A histidine in a surface loop marked this site on a thioesterase from unclassified Gammaproteobacteria. Around it lay nonpolar side chains, accessible backbone groups and a basic lysine–arginine patch.

Target sequence: MGDPRTDLQNKIRGAIPISEAMQFSIEELGPLSIMVRAPLAPNVNIHGTGFAGSIYSIAVLAGWGLSMHIMDQLDMNGELVVSRAEIKYRAPVTGSIECRAVVGDAESREFQDNFNDTGKGRLSLTIEVGDAPQAVLSGTFYAVAKS

Starting antibody Fv: VH: DVQLQESGPSLVKPSQTLSLTCSVTGDPSTINLLSWIRKFPGNRLEYMGYVSYAGYAYYNPSLKSRISITRDTSKNQYYLDLNSVTTEDTATYYCANADFDYWGQGTLVTVSA VL: DIVLTQSPATLSVTPGNSVSLSCRASQSDDLLVHWYQQKSHESPRLLIKYDSKLESGIPSRFRGRGRGTRFRLSINSVETEDFGMYFCQQISLLPYTFGGGTKLEIK

Predicted structure:
């Protein structure tokens, strides 16, 4: 059995080339949780802090990655897309960009049930950037069944 | 870990330029930007601005065009220049890293005729 | 600029008692605040980051919290080494700004 963290990280990097440039990595992966990290250097803005575009992108990849991981665990055969995302920047990110997301058991069950019943499943995720958190992304992730 | 230390003159005459150096020792690779802060008599702290590793600077609008913050990567040194000083610029000057967890010891600069 | 108002200006306490220091922001834009201790002839010492995160090496008797425009630093069972000045700093909007400080002194 391969390492699900490494498998998911390789899948993202292979499918999403900009994630290589950002040096995206999955540091923790639980059944319903993820922590991803990217170093500041390739993701720095003109002011020496985290570039807002990179912060957004890494946070979305954390949410997307966790949603994919949940689908794999639940044997959901579908395509995953982001339909809506809003980010609030509360303070500069001055070190590594660390994004965390968690899904509750009930939300995971509803995601699977709706996918099985209608061919579409939906996760509304909150992704926190940094310990403060310094930024918060609220995102909606859709799984659509394959034929 | 990193150590920061301010240096420069302790007495400056009005209308002159106040010039200070912040020297970085230990692990300077952890400095992504360096800030200057000053503390006036009476315990009022003022954030003056920063310069990033790339050389881009932000200045507090309260200092207008009087301030310049620069760096020399080859020396691991950061510089503060404050032009046209008055007695109101008498303060203890500090440098600090981006996260504000490392500060220099501070240097008192008195502006007096 | 965001104005931070610290109160009280001076707080006298007997060692062993607990205290709470207040920092109030002029607007409620979901600000994040750092807390510092500064003793005579020393540089500021970071105690609490981002409202509530204890800085490494700081005793667990220090605790921070923030809600809206109100931020507090608590010191549980004050020790003799805790006397000095305490400052809050907002780190969300440039220019960053500091409160006027609270002096913690022995009663």
């Amino acid at each position: 059995m391969g390492d699900p963290r490494t498998d998911l990280q390789n899948k993202i990097r292979g499918a999403i080339p900009i994630s290589e440039a950002m040096q995206f990595s999955i540091e923790e992966l639980g059944p319903l949780s993820i922590m991803v990290r990217a170093p500041l250097a390739p993701n720095v803005n003109i002011h020496g802090t985290g570039f807002a575009g990179s912060i957004y992108s890494i946070a979305v990849l954390a949410g997307w990655g966790l949603s994919m991981h949940i689908m794999d665990q639940l044997d959901m055969n579908g395509e995953l897309v982001v339909s809506r995302a809003e980010i609030k920047y509360r303070a500069p990110v001055t070190g590594s960009i660390e994004c965390r997301a968690v899904v509750g058991d009930a939300e995971s069950r509803e995601f699977q049930d709706n996918f099985n019943d209608t061919g579409k499943g939906r996760l509304s995720l909150t992704i926190e950037v940094g310990d403060a958190p310094q930024a918060v992304l609220s995102g909606t992730f859709y799984a659509v069944a394959k034929s | 870990d990193v150590q920061l230390q301010e240096s420069g003159p302790s007495l400056v005459k009005p209308s002159q330029t106040l010039s200070l150096t912040c020297s970085v020792t230990g692990d300077p690779s952890t400095i992504n930007l360096l800030s200057w802060i000053r503390k006036f008599p009476g315990n009022r702290l003022e954030y003056m601005g920063y310069v990033s590793y790339a050389g881009y600077a932000y200045y507090n609008p309260s200092l207008k065009s009087r301030i310049s913050i620069t760096r020399d990567t080859s020396k691991n040194q950061y510089y503060l220049d404050l032009n046209s000083v008055t007695t109101e610029d008498t303060a203890t000057y500090y440098c600090a890293n981006a996260d504000f967890d490392y500060w220099g010891q501070g240097t008192l600069v008195t502006v007096s005729a | 600029d965001i104005v931070l108002t610290q109160s009280p200006a001076t707080l006298s306490v007997t060692p062993g008692n607990s205290v709470s220091l207040s920092c109030r922001a002029s607007q409620s834009d979901d600000l994040l605040v750092h807390w510092y201790q500064q003793k005579s002839h020393e540089s500021p010492r970071l105690l609490i980051k981002y409202d509530s995160k204890l800085e490494s090496g700081i005793p667990s008797r220090f605790r921070g919290r923030g809600r809206g425009t109100r931020f507090r630093l608590s010191i549980n069972s004050v020790e003799t080494e805790d006397f000095g000045m305490y400052f809050c700093q907002q780190i969300s909007l440039l220019p960053y700004t500091f409160g006027g400080g609270t002096k913690l002194e022995i009663k």

Every structure and outcome here was computed, with no affinity measurement behind it. Antibody residues carry H: (heavy) or L: (light), target residues have no prefix, and numbering is sequential along each chain.

Initially, H:Y50, H:S52 and H:Y56 in CDR-H2 met I46 and H47, while CDR-H1 and CDR-H3 reached T94. L:D30 formed salt bridges with K88 and R90, and CDR-L2 covered D131, A132 and Q134.

## Mutant 1

H:F100W, L:P95Q and L:Y96F were together predicted to boost binding. None of these CDR3 positions held a steady target contact afterward, and only L:Y96 had grazed P92 before. Elsewhere, H:L33 gained packing on T94 and H:Y56 on G48. The H:Y50 hydrogen bond moved to the backbone of H47, and H:S52 lost its contacts with I46 and H47. The benefit may have been indirect, through loop shape or chain pairing. This mutant became the incumbent.

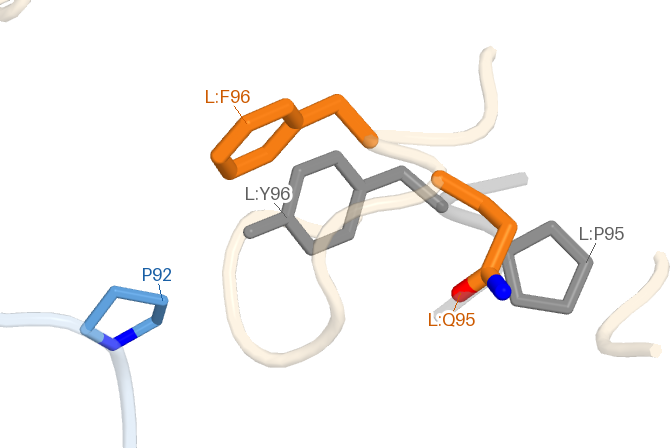
L:Y96F and L:P95Q near P92, with old side chains gray, new ones orange and the target blue. The close-ups each come from a single predicted structure, whose polar contacts are dashed; the text follows the consensus of the predictions, so the two can differ.

## Mutant 2

The predicted effect of H:Y50R, H:Y56L and L:S92T was negative. Arginine lost the tyrosine's packing and hydrogen bond at H47, while leucine kept I46 but not G48. Threonine preserved the bond to the R90 backbone and added packing. New contacts also formed at T94 and P92, but apparently could not offset the losses around the histidine. The incumbent stayed.

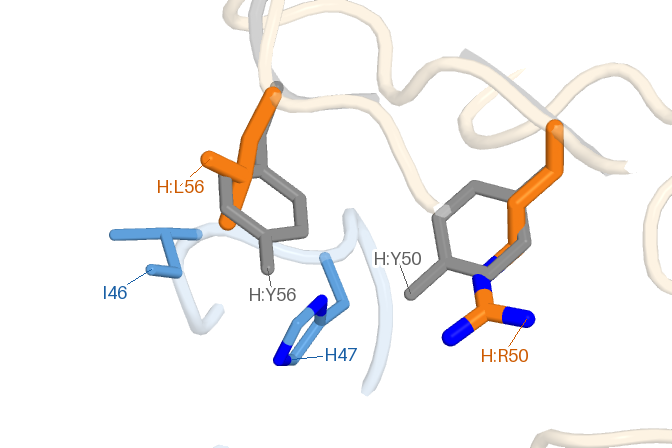
H:Y56L and H:Y50R near I46 and H47, with the old binder laid onto the new pose.

## Mutant 3

H:Y56T, L:Y50Q and L:S92V were expected to reduce affinity sharply. In the incumbent, H:Y56 lay against I46 and G48, L:Y50 covered A132 and hydrogen-bonded to Q134, and L:S92 bonded to the R90 backbone. The mutant could not be placed reliably, so the loss of two rings and the serine hydroxyl was only a plausible cause.

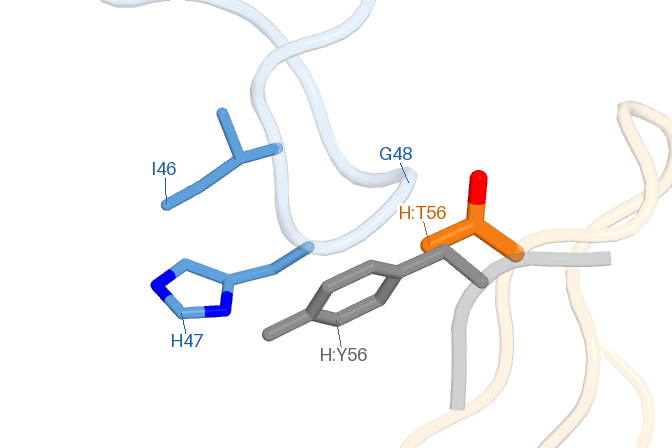
H:Y56T beside I46, H47 and G48.

## Mutant 4

Pairing H:Y56K with L:Y50L was far inferior by the score and left the binding geometry uncertain. The same two tyrosines were replaced, this time with L:S92 intact. Neither lysine nor leucine offers a flat ring, and leucine's side chain cannot hydrogen-bond to Q134. At least one tyrosine therefore seemed important.

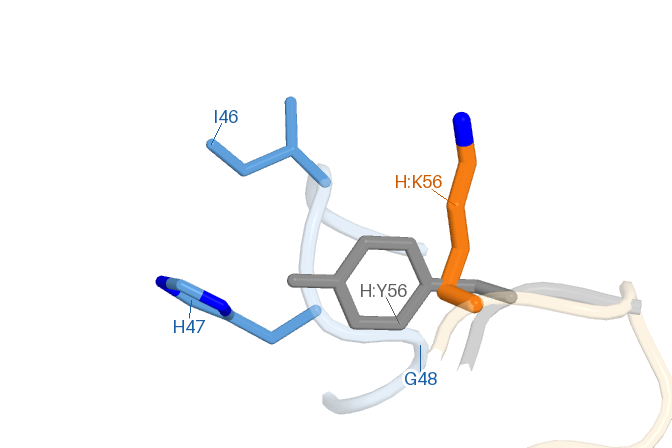
H:Y56K with I46, H47 and G48.

## Mutant 5

H:Y50W, L:L32R and L:L94W were predicted to diminish binding greatly. L:L32 had rested on R90, where another arginine could bring charge repulsion. H:Y50 and L:L94 had both touched H47, which two tryptophans might crowd. No dependable complex emerged to check either idea.

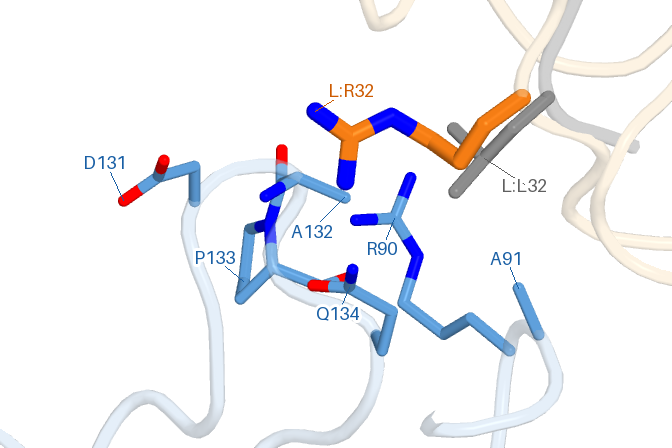
L:L32R laid onto the earlier design's pose, near R90, A91 and D131 through Q134.

## Mutant 6

L:L31I and L:I91V left predicted binding about unchanged. Neither residue at L:31 made a steady contact, and valine at L:91 brushed A91 and P92 as isoleucine had. H:A98 gained contact with T94, while H:Y56 lost G48. These conservative mutations seemed tolerated but were not carried forward.

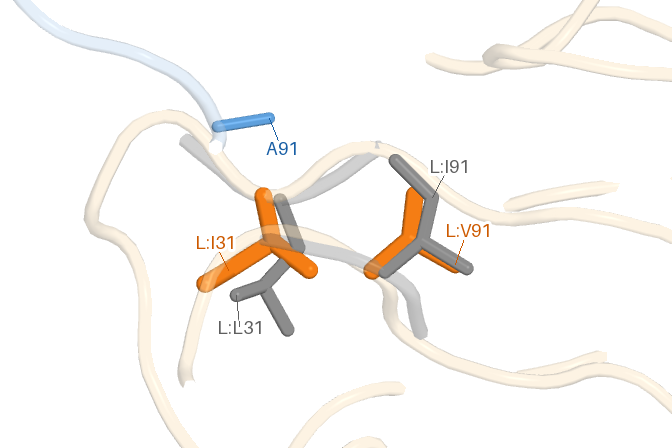
L:I91V and L:L31I, shown with A91.

## Mutant 7

For H:N32Y, H:Y50D and H:D99L, the predicted effect was strongly negative. H:N32 had packed against L40, H:Y50 had held H47, and H:D99 had lightly touched T94. Tyrosine may have been too bulky near L40, and aspartate too short and polar to replace the ring at H47. The new contacts could not be established.

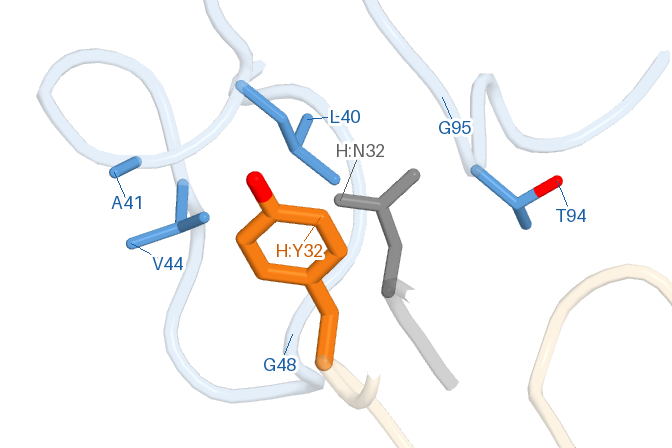
H:N32Y among target residues including L40, G48 and T94.

## Mutant 8

Shortening two CDR-H1 side chains, through H:N32S and H:L33V, was expected to reduce affinity greatly. The originals had reached L40 and T94, respectively. Although no trustworthy arrangement was found, the result suggested that keeping one polar and one nonpolar was insufficient when both lost reach.

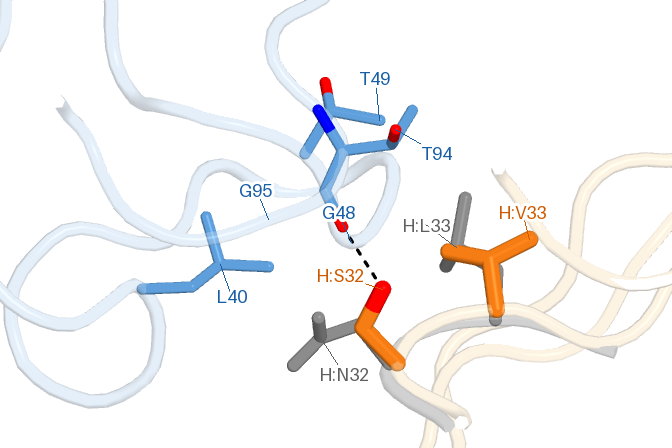
H:N32S and H:L33V near L40, G48, T49, T94 and G95.

## Mutant 9

H:Y56N, L:L32E and L:S92V proved far inferior by the score. Glutamate might have paired with R90, but there was no reliable model to support such a salt bridge. The mutant also gave up the leucine against R90, the ring against I46 and the serine hydroxyl, any of which could have mattered.

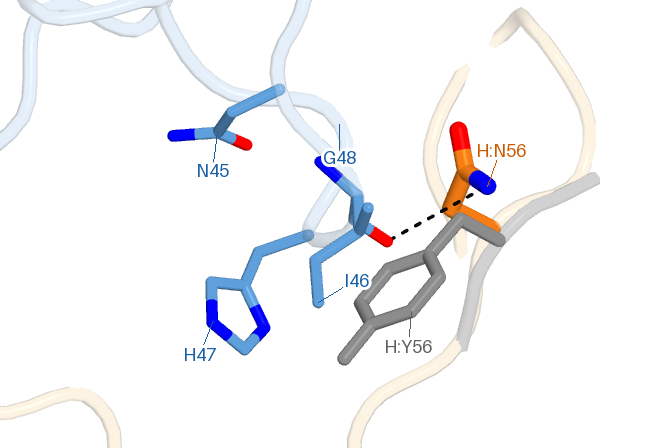
H:Y56N alongside N45, I46, H47 and G48.

## Mutant 10

H:Y50F with L:I91P was predicted to diminish binding severely. Phenylalanine lacked the hydroxyl that had presumably bonded to the H47 backbone. L:I91 had only skimmed A91 and P92, but proline could have distorted CDR-L3. With the complex unresolved, these explanations could not be separated.

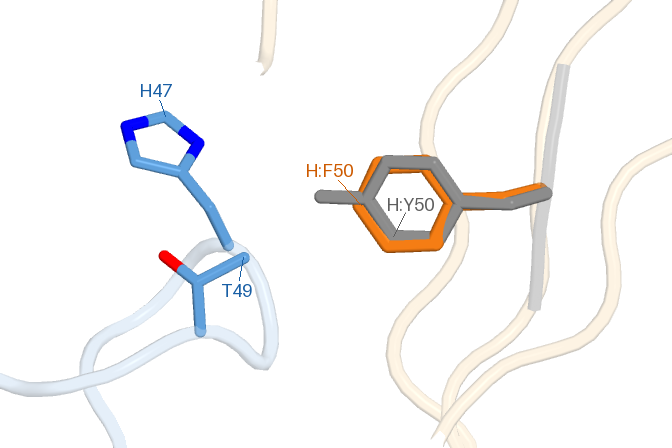
H:Y50F near H47 and T49, with the mutant laid onto the earlier design's pose.

## Mutant 11

The combination of H:L33R, H:S52T and L:L32H had a large negative predicted effect. Polar side chains replaced the leucines against T94 and R90, and a branched residue replaced the serine close to G48. Poorer nonpolar packing or crowding was possible, though the mutant's placement remained uncertain.

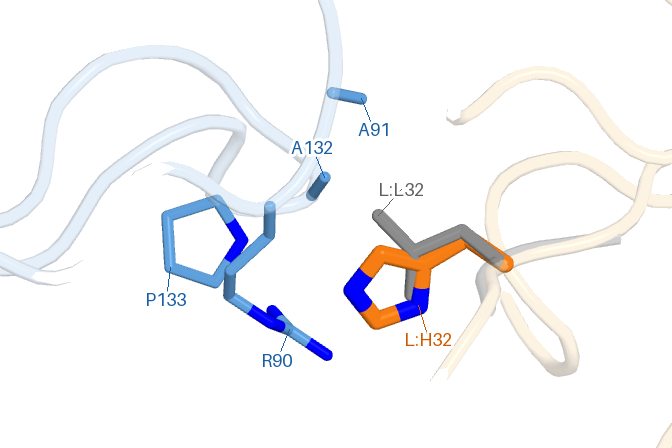
L:L32H laid onto the earlier design's pose beside R90, A91, A132 and P133.

## Mutant 12

Introducing H:S52Y and L:L94Y was expected to reduce affinity steeply. H:S52 had made glancing contact with G48, and L:L94 had sat against H47 and P92. There may have been too little room for the added rings, but no credible structure showed this. Mutant 1 remained the incumbent.

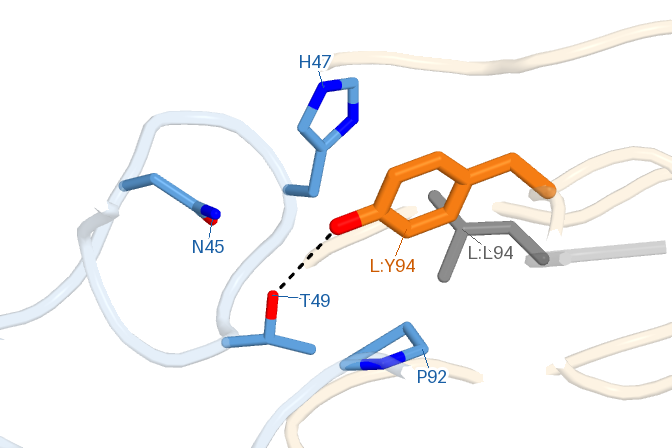
L:L94Y with N45, H47, T49 and P92.

## Mutant 13

H:L33F and H:Y58S were expected to enhance affinity. Whereas leucine had packed on T94, phenylalanine lay against T49. Its neighbor H:N32 gained a hydrogen bond to the G48 backbone and packing on T94, and the H:Y50 bond returned to the H47 side chain. H:Y56 lost G48, and L:L94 lost P92.

The larger nonpolar ring may have seated CDR-H1 better against the histidine loop. H:58 made no steady contact before or after, but an indirect contribution could not be excluded. Both mutations entered the new incumbent.

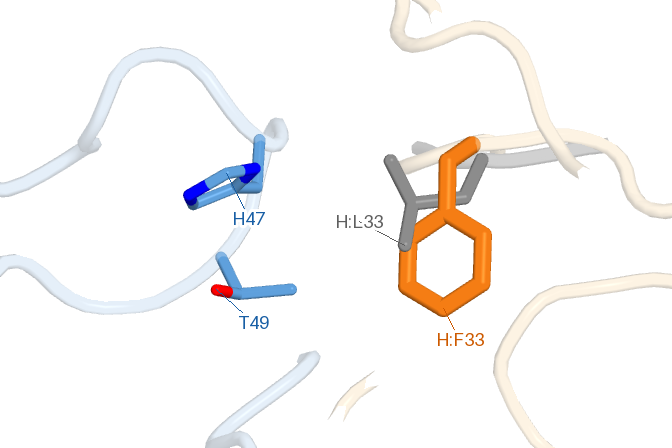
H:L33F near H47 and T49, with the old binder laid onto the new pose.

## Mutant 14

With H:Y56V and L:K53V, the design was far inferior by the score. H:V56 touched H47 and G48 instead of I46, while L:V53 lost the lysine's packing and backbone hydrogen bond at D131. The bonds from H:N32 to G48 and from H:S52 to I46 also disappeared, and H:Y50 switched to the H47 backbone. The short valines apparently loosened the fit of both chains, despite some new packing elsewhere.

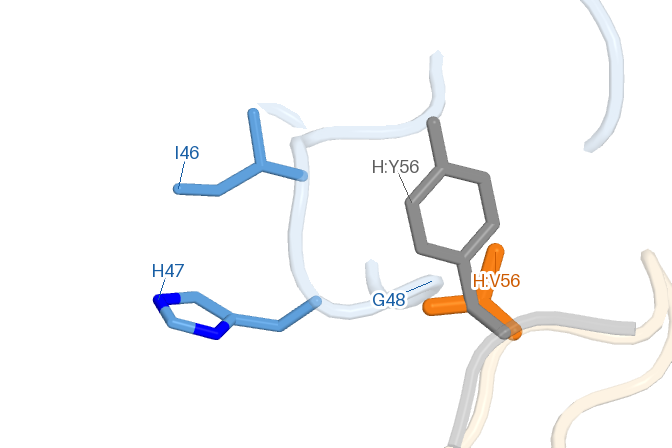
H:Y56V near I46, H47 and G48, with the old binder laid onto the new pose.

## The resulting design

Mutant 13 was the best overall and far superior to the start by the score, although its modelled interface was only moderately confident. It carried H:L33F, H:Y58S, H:F100W, L:P95Q and L:Y96F.

Final sequence: VH: DVQLQESGPSLVKPSQTLSLTCSVTGDPSTINFLSWIRKFPGNRLEYMGYVSYAGYASYNPSLKSRISITRDTSKNQYYLDLNSVTTEDTATYYCANADWDYWGQGTLVTVSA VL: DIVLTQSPATLSVTPGNSVSLSCRASQSDDLLVHWYQQKSHESPRLLIKYDSKLESGIPSRFRGRGRGTRFRLSINSVETEDFGMYFCQQISLLQFTFGGGTKLEIK

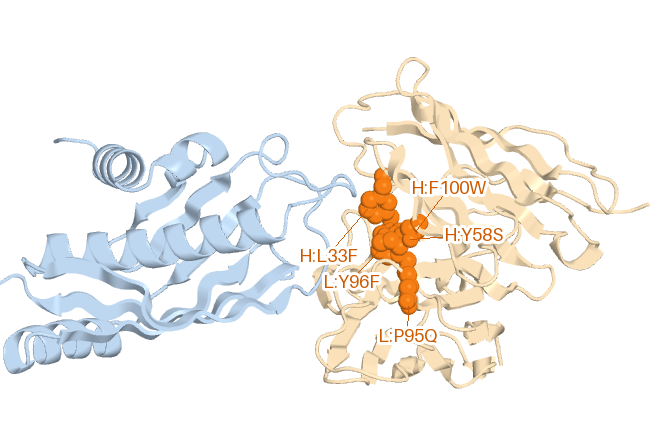
The whole final complex, with the target pale blue, the binder pale orange and side chains that differ from the start as orange spheres.

The predictions favored surrounding the I46–T49 loop with aromatic rings and small hydrogen-bonding residues. H:Y56 covered I46, H:Y50 bonded to H47, and H:F33 met T49, with L:L94 adding aliphatic packing on H47. H:S52 bonded to the backbone of I46, H:N32 to those of G48 and T94, and H:D99 to the T94 side chain.

Across the rest of the site, the favored design kept an acid at L:D30 for K88, a leucine at L:L32 against R90, and a small hydroxyl residue at L:S92 for the R90 backbone. L:Y50 supplied a ring and hydrogen bond at A132 and Q134, while the long L:K53 reached D131.

The predictions disfavored every combination that replaced a tyrosine at H:50, H:56 or L:50, made L:32 polar, enlarged H:52 or L:94, or shortened H:32 and H:33. Because mutations always came in groups, these preferences applied most securely to the combinations and only tentatively to single positions.